# Antibody Fv variants against a DUF4911 domain protein

The starting design was an antibody Fv placed against a DUF4911 domain-containing protein from Thermanaerosceptrum fracticalcis. All structures and binding outcomes described here came from computation, and none was measured experimentally. Residues are numbered sequentially along each chain, not by an antibody numbering scheme.

Target sequence: MRLSAYHGKNTLSTIRPENREEALVKIKTKPEHINFIIKILETHSHLTIPVQLDPQEGYVGLHTPKDRLQELLIILENIPRPLEIINKINK

Starting design: VH: QVQLQESGPGLVKPSQTLSLTCTVSGGSISDDDYLWSWIRQPPGKGLEWIGVILFEGVTFYSPSLKSRVSISWDTSKNQFSLKLSSVTPADTAVYYCARSGERDDERVFDYWGQGTMVTVSS VL: QSALTQPPSVSGTPGQSVTISCAGANNPNNPFDGVSWYQQLPGTAPKLMIYKDSNRPSGIPDRFSGSKSGNTASLTISGLQAEDEADYYCASRAGLLRTVFGTGTKLTVL

Here is the predicted structure of the unmutated complex.
Amino acid sequence: MRLSAYHGKNTLSTIRPENREEALVKIKTKPEHINFIIKILETHSHLTIPVQLDPQEGYVGLHTPKDRLQELLIILENIPRPLEIINKINK
Amino acid sequence: QVQLQESGPGLVKPSQTLSLTCTVSGGSISDDDYLWSWIRQPPGKGLEWIGVILFEGVTFYSPSLKSRVSISWDTSKNQFSLKLSSVTPADTAVYYCARSGERDDERVFDYWGQGTMVTVSS
Amino acid sequence: QSALTQPPSVSGTPGQSVTISCAGANNPNNPFDGVSWYQQLPGTAPKLMIYKDSNRPSGIPDRFSGSKSGNTASLTISGLQAEDEADYYCASRAGLLRTVFGTGTKLTVL
Repeated sequence: MRLSAYHGKNTLSTIRPENREEALVKIKTKPEHINFIIKILETHSHLTIPVQLDPQEGYVGLHTPKDRLQELLIILENIPRPLEIINKINK
Repeated sequence: QVQLQESGPGLVKPSQTLSLTCTVSGGSISDDDYLWSWIRQPPGKGLEWIGVILFEGVTFYSPSLKSRVSISWDTSKNQFSLKLSSVTPADTAVYYCARSGERDDERVFDYWGQGTMVTVSS
Repeated sequence: QSALTQPPSVSGTPGQSVTISCAGANNPNNPFDGVSWYQQLPGTAPKLMIYKDSNRPSGIPDRFSGSKSGNTASLTISGLQAEDEADYYCASRAGLLRTVFGTGTKLTVL
């Protein structure tokens, strides 16, 4: 059995918590603020895992369990940099 | 298209809890694209934003009302509700429910209910 | 957080232009941006007239226009008509998911 076929069929997707629903919170900020915002969020890794979606345009995705959304959004509100929550990136 | 309608008692006694419901038709409150707000206007005065409920039941409130306000929803009835505790005559106002978009460039109140007058008096 | 500052009243005659100002504060978390304007006719709910500083929703006449310069937004009504007599409110974000309204302006058409 090839390792790529074995890893492709059952690895991380079968190990993750299947009963915990995830949300993707999409934010937009100025590109120069991305690193600052990510550093703040790294101190809260239990709430979110950030993914840069389009860093030239300032888009970042925040993976978070749905039951942590209230807490995550409170953290975002207190970050001393302008950012916006967006639900859909155009397209 | 989308329509919002407030309902609830028009008269509430001081120290009691004001309770209002907004019924949404022509759209779903479960649509993650939208935020659902309560706004009030005391007679002869300006608009005051009270708070909002959005996806997954997340709520945010005006700091001046935060200790007394609770917003909730019942997605099976397509309704969201306002509770304001320990009311005084200063809480007498027309209460509106309103919809806004989640994106900042569309986070404005595009649909409003007709408003319902709530008087707080003994 | 304080309401946005508007003049209490403005007036004009039919056919003229009037401008209503809305003053806010620009701060690191909440730039004064994305201002919306609402018309409230007597005894009715507010109606969205302008969003994102200068955009008109479908169905709003082009004689209603919005602009922003620095920390001041403006609603301009040209070709003033008697039915424009109403209260006008601006609104802006007050936090990530929070909103604040202006103090309101009564427009009188003389």

The Fv sat across a helix and a neighboring strand of the target. In CDR-H2, heavy-chain F55, V58 and F60 covered the helical face around target L69, L73 and E77. Heavy-chain E56 formed a salt bridge with target K66, and heavy-chain D33 formed another with target K88. In CDR-L3, light-chain L96 lay against target L76, E77, L83 and I85, light-chain L97 also touched I85, and light-chain R98 paired with target E77. This design served as the first baseline.

## 1. Heavy-chain L35->M/light-chain L96->P

With heavy-chain L35->M/light-chain L96->P, predicted affinity was much higher. Heavy-chain L35 in CDR-H1 had made no consistent contact, whereas the longer, flexible methionine reached target I85. Light-chain P96 kept the leucine's contacts with target E77, L83 and I85, gave up L76, and formed a main-chain hydrogen bond with I85.

The pose shifted, bringing heavy-chain F55 onto target V25 and N87 and heavy-chain D32 into a salt bridge with target K88. Fuller burial of the strand around I85 may explain the gain, although this trial could not divide the credit between the changes. Both were carried into the new baseline.

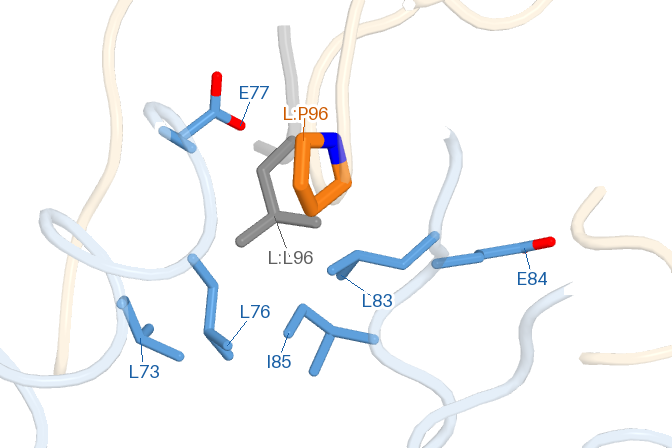
Light-chain L96->P beside target L73, L76, E77, L83, E84 and I85, with the old side chain in gray, the new one in orange and target residues in blue. These views use one predicted model apiece and draw its polar contacts as dashes; the text counts only contacts that most of the models share.

## 2. Heavy-chain F55->L/light-chain P28->V

The modelled interaction became much weaker after heavy-chain F55->L/light-chain P28->V. The phenylalanine had spanned target V25, L69, I85, N87 and K88, but the leucine reached only L69. Light-chain residue 28, in CDR-L1, merely grazed target P82 as either proline or valine. The pose moved, and heavy-chain D32 and E56 lost their salt bridges to target K88. The contacts pointed toward position 55 as the cause, but the paired changes left this unproven. Neither was kept.

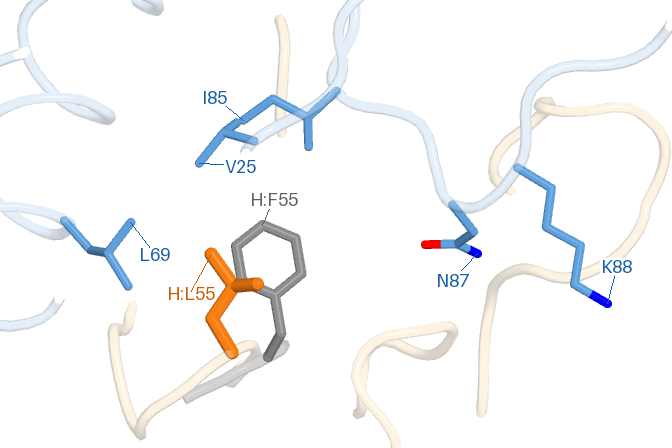
Heavy-chain F55->L with target V25, L69, I85, N87 and K88.

## 3. Heavy-chain F55->L

On its own, heavy-chain F55->L was predicted to be strongly deleterious. The leucine again touched only target L69, and heavy-chain D33 took over target K88 as D32 and E56 lost their salt bridges to it. This change was therefore enough to produce a large loss without the light-chain change. Hydrophobicity alone seemed insufficient here, probably because a broad ring was needed to reach from the helix to the strands.

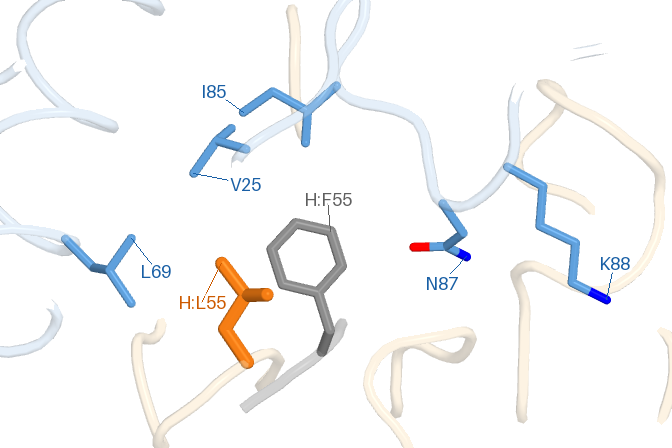
Heavy-chain F55->L as a single change, shown among target V25, L69, I85, N87 and K88.

## 4. Heavy-chain E102->L

Heavy-chain E102->L lowered predicted affinity sharply. In the baseline, this CDR-H3 glutamate hydrogen-bonded to target Y59 and rested against target I86, both strand residues. The variant could not be placed on the target with confidence, so its contacts were unknown. Leucine has no side-chain hydrogen-bond acceptor, and the site may have favored a polar group over extra hydrophobic surface.

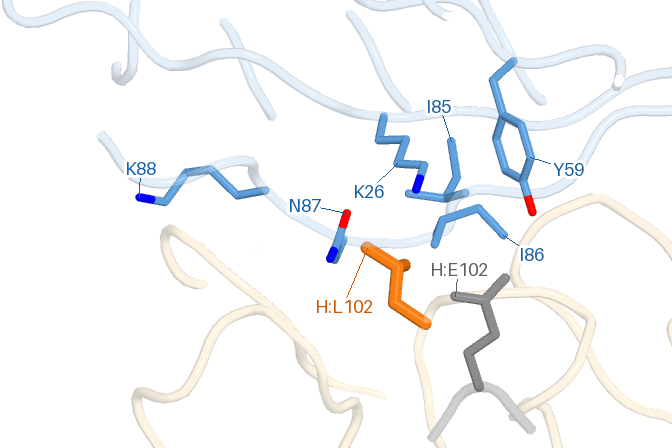
Heavy-chain E102->L, with the variant overlaid on the baseline pose near target K26, Y59, I85, I86, N87 and K88.

## 5. Heavy-chain D32->E

Heavy-chain D32->E made the modelled interaction far weaker. The aspartate had lain against target K88 and formed a salt bridge with it. The glutamate, longer by a methylene, paired with target K66 instead and made a backbone hydrogen bond to target N87. Heavy-chain E56 also lost its bridge to K88, and heavy-chain M35 left target I85. Keeping the charge was not enough, apparently because side-chain length determined which lysine was engaged.

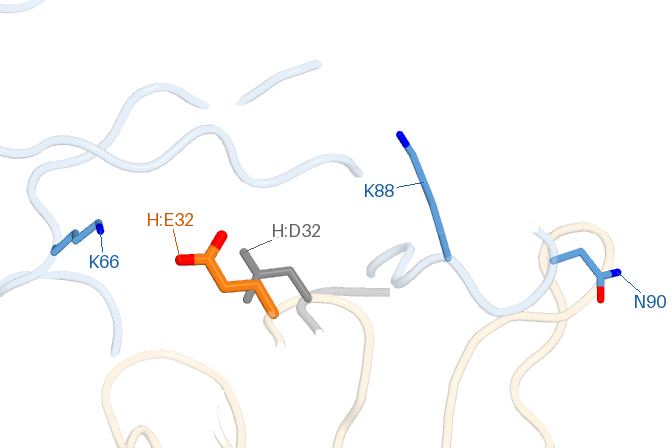
Heavy-chain D32->E near target K66, K88 and N90.

## 6. Heavy-chain E56->K

Predicted affinity fell steeply with heavy-chain E56->K. The glutamate had bridged target K66 on the helix and K88 on the strand while touching L69. No reliable pose emerged for the lysine variant. Removing those salt bridges and placing a positive charge between the target lysines would be expected to turn attraction into repulsion.

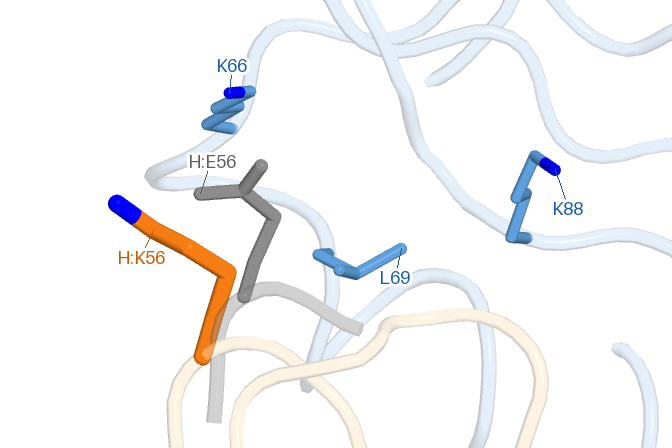
Heavy-chain E56->K with target K66, L69 and K88.

## 7. Heavy-chain E56->L

Heavy-chain E56->L was predicted to be highly deleterious. The leucine retained contact with target K66 but could form no salt bridge, and it no longer touched L69 or K88. Heavy-chain D32 also lost target K88, and heavy-chain M35 lost target I85. Since neutral and positive replacements both fared badly, the negative charge itself probably mattered.

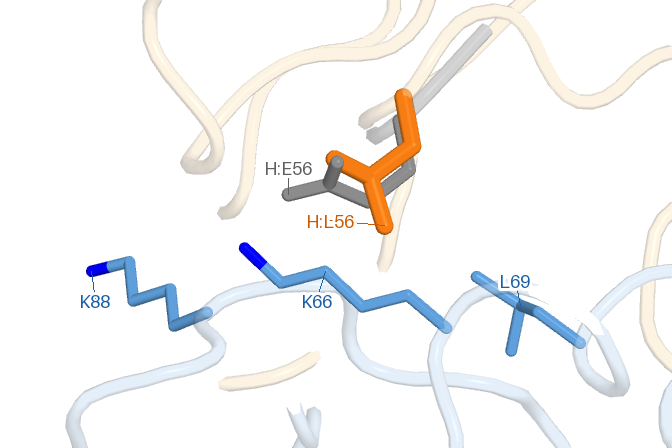
Heavy-chain E56->L next to target K66, L69 and K88.

## 8. Heavy-chain F55->Y

For heavy-chain F55->Y, the modelled interaction was much weaker. Tyrosine preserved the contacts with target V25, L69 and K88 but lost those with I85 and N87. Farther away, light-chain D33 lost a salt bridge to target K30. The hydroxyl may have kept the ring from settling against the strand. Together with the leucine variant, this suggested a site closely fitted to phenylalanine.

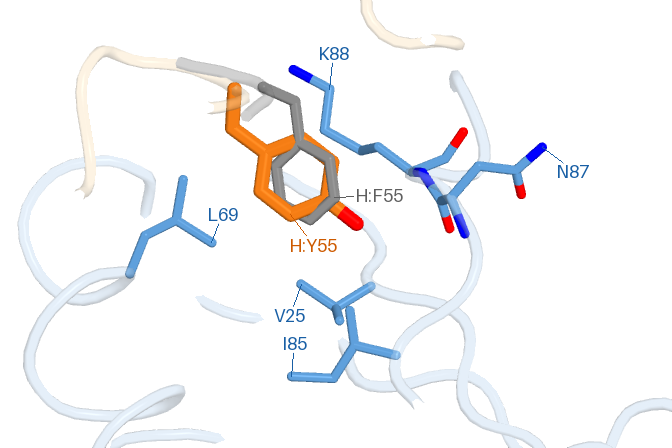
Heavy-chain F55->Y among target V25, L69, I85, N87 and K88.

## 9. Light-chain L97->I

Light-chain L97->I gave a large drop in predicted affinity. The leucine had touched both target L73 on the helix and I85 on the strand, whereas isoleucine touched only I85. Heavy-chain E102 also left target I86, and the bridge between light-chain D33 and target K30 disappeared. Isoleucine branches closer to the backbone, which may have left it the wrong shape to span this gap.

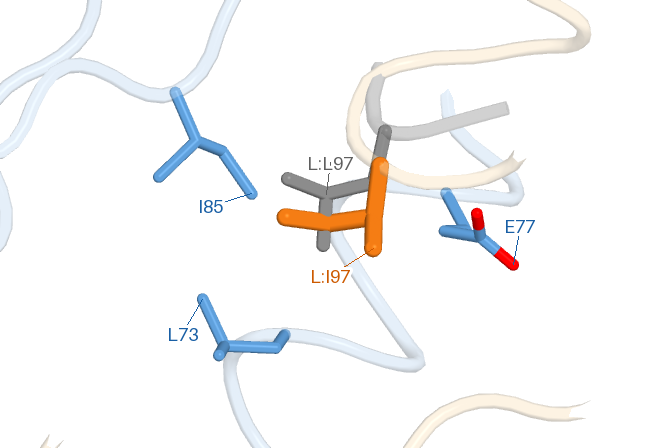
Light-chain L97->I with target L73, E77 and I85.

## 10. Light-chain L97->R

Light-chain L97->R was predicted to be severely deleterious. The model found no dependable placement for this variant, so no new contacts could be assigned. A long, charged side chain was presumably a poor substitute for leucine between the nonpolar target residues L73 and I85, even with target E77 nearby. The baseline was unchanged.

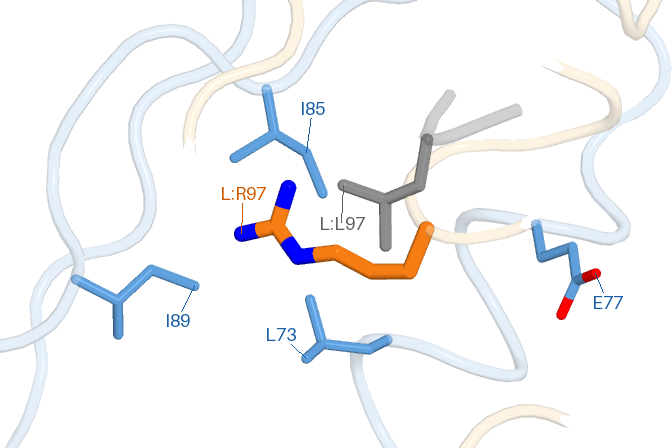
Light-chain L97->R near target L73, E77, I85 and I89.

## 11. Light-chain P28->I/P31->E

The combination light-chain P28->I/P31->E greatly weakened the modelled interaction. P31 had rested on P82 in a target loop, and P28 had brushed it, but neither replacement held a consistent contact. Light-chain F32 moved onto target P82 and L83, while in CDR-H3 heavy-chain E102, D105 and R107 lost contacts with target I86 and Y59. Removing the prolines may have loosened CDR-L1, but the effects of the individual changes could not be separated.

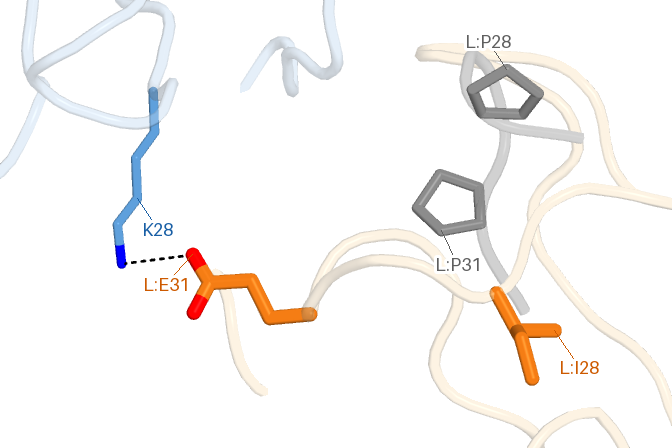
Light-chain P28->I/P31->E, with the baseline binder overlaid on the new pose and target K28 drawn.

## 12. Light-chain A94->L

Predicted affinity was higher with light-chain A94->L. The alanine had no stable target contact, and the leucine only skimmed target E77, so direct contact did little to explain the result. Elsewhere, heavy-chain F55 gained target L73, light-chain P96 gained L76, and light-chain L97 gained E77, while the main-chain hydrogen bond between light-chain P96 and target I85 was lost. The larger side chain may have acted indirectly, adjusting CDR-L3 so that the Fv sat closer against the helix. This variant became the baseline.

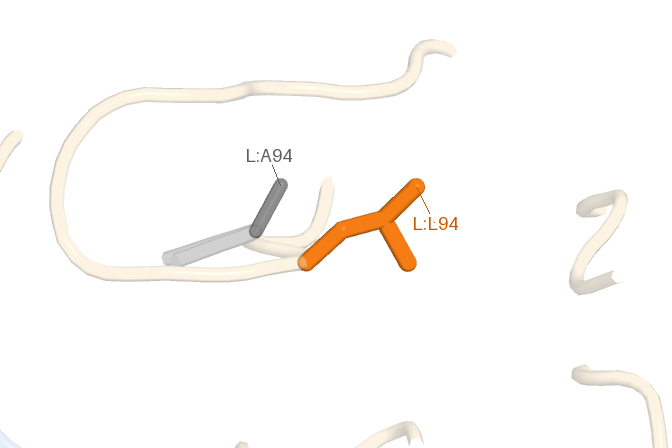
Light-chain A94->L, with no target residue close enough to be drawn.

## 13. Light-chain R93->S

Light-chain R93->S left predicted affinity far below the new baseline. The arginine had formed a salt bridge with target E84 on the strand. Serine still touched E84 and hydrogen-bonded to it, but offered no complementary charge. Heavy-chain L54 and F55 lost target L73, and heavy-chain D105 lost its bridge to target K28. The return of the main-chain bond between light-chain P96 and target I85 did not compensate, suggesting that the charge pair and helix packing mattered more.

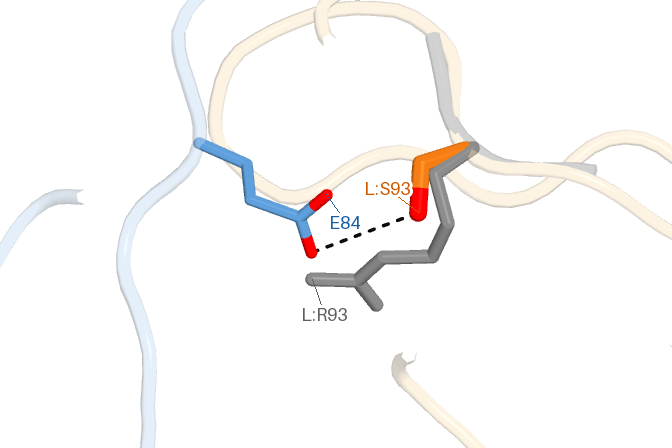
Light-chain R93->S beside target E84, with the baseline binder overlaid on the new pose.

## 14. Light-chain P96->L

The reversion light-chain P96->L was predicted to be strongly deleterious. Leucine kept the contacts with target L76, E77, L83 and I85, lost E84, and added a backbone hydrogen bond to E77. The pose shifted, taking heavy-chain M35 off target I85 and heavy-chain L54 and F55 off target L73. This trial isolated the value of the proline, at least alongside heavy-chain M35 and light-chain L94. Its compact, rigid ring probably set a pose in which the heavy chain could pack well.

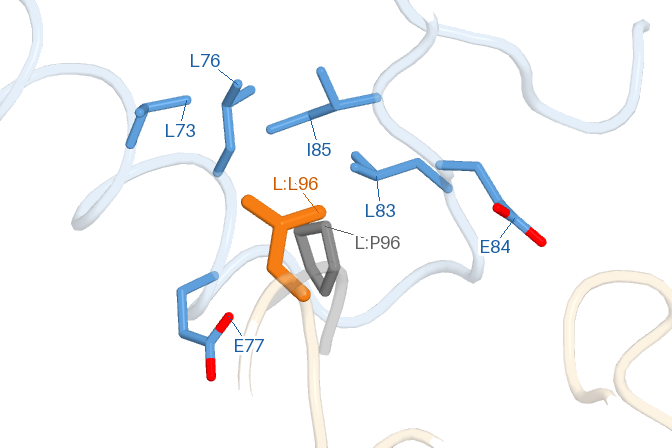
Light-chain P96->L among target L73, L76, E77, L83, E84 and I85.

## 15. Heavy-chain L54->F

Heavy-chain L54->F substantially weakened the modelled interaction. The leucine had touched target L73, and phenylalanine reached both L73 and I85. However, the adjacent heavy-chain F55 lost those same residues, and heavy-chain D32 no longer lay against target K88. The added ring seemed to compete with its neighbor for the same hydrophobic surface, and the change was not kept.

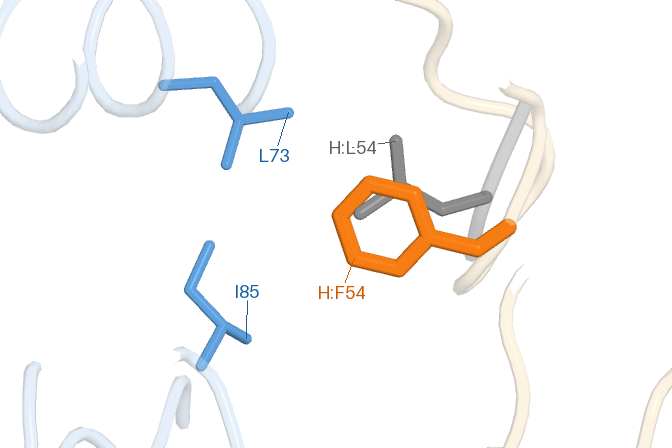
Heavy-chain L54->F with target L73 and I85.

## Final design and target preferences

The best design was the trial 12 variant, carrying heavy-chain L35->M and light-chain A94->L/L96->P. Its predicted affinity was much higher than that of the starting design, and its interface was modelled with confidence.

Final design: VH: QVQLQESGPGLVKPSQTLSLTCTVSGGSISDDDYMWSWIRQPPGKGLEWIGVILFEGVTFYSPSLKSRVSISWDTSKNQFSLKLSSVTPADTAVYYCARSGERDDERVFDYWGQGTMVTVSS VL: QSALTQPPSVSGTPGQSVTISCAGANNPNNPFDGVSWYQQLPGTAPKLMIYKDSNRPSGIPDRFSGSKSGNTASLTISGLQAEDEADYYCASRLGPLRTVFGTGTKLTVL

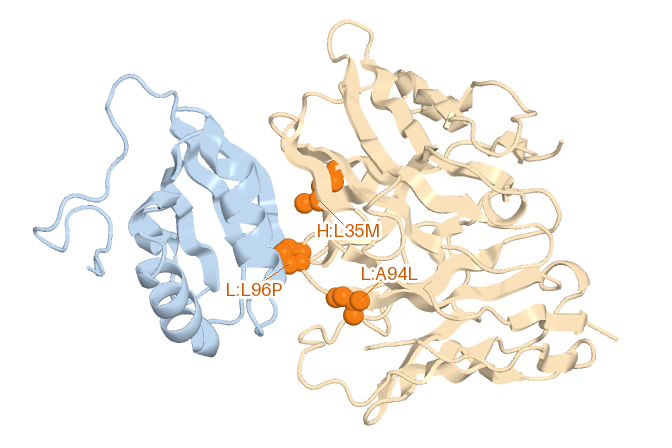
The whole final complex, with the target in pale blue, the binder in pale orange and side chains that differ from the start as orange spheres.

The predictions favored close, nonpolar coverage of the surface between target L69 and L73 on the helix and I85 on the strand. This meant phenylalanine at heavy-chain 55, leucine at heavy-chain 54 and light-chain 97, and proline at light-chain 96. Leucine at light-chain 94 appeared to help indirectly. Methionine at heavy-chain 35 reached target I85, although its contribution was never isolated.

Around this core, the predictions favored complementary polar groups: aspartate at heavy-chain 32 for target K88, glutamate at heavy-chain 56 for K66 and K88, glutamate at heavy-chain 102 near Y59 and I86, and arginine at light-chain 93 for E84. They disfavored removing or reversing these charges, adding charge or a crowding ring to the core, and replacing the CDR-L1 prolines together. Even conservative changes in length, branching or polarity at the contact positions tested were predicted to weaken binding greatly.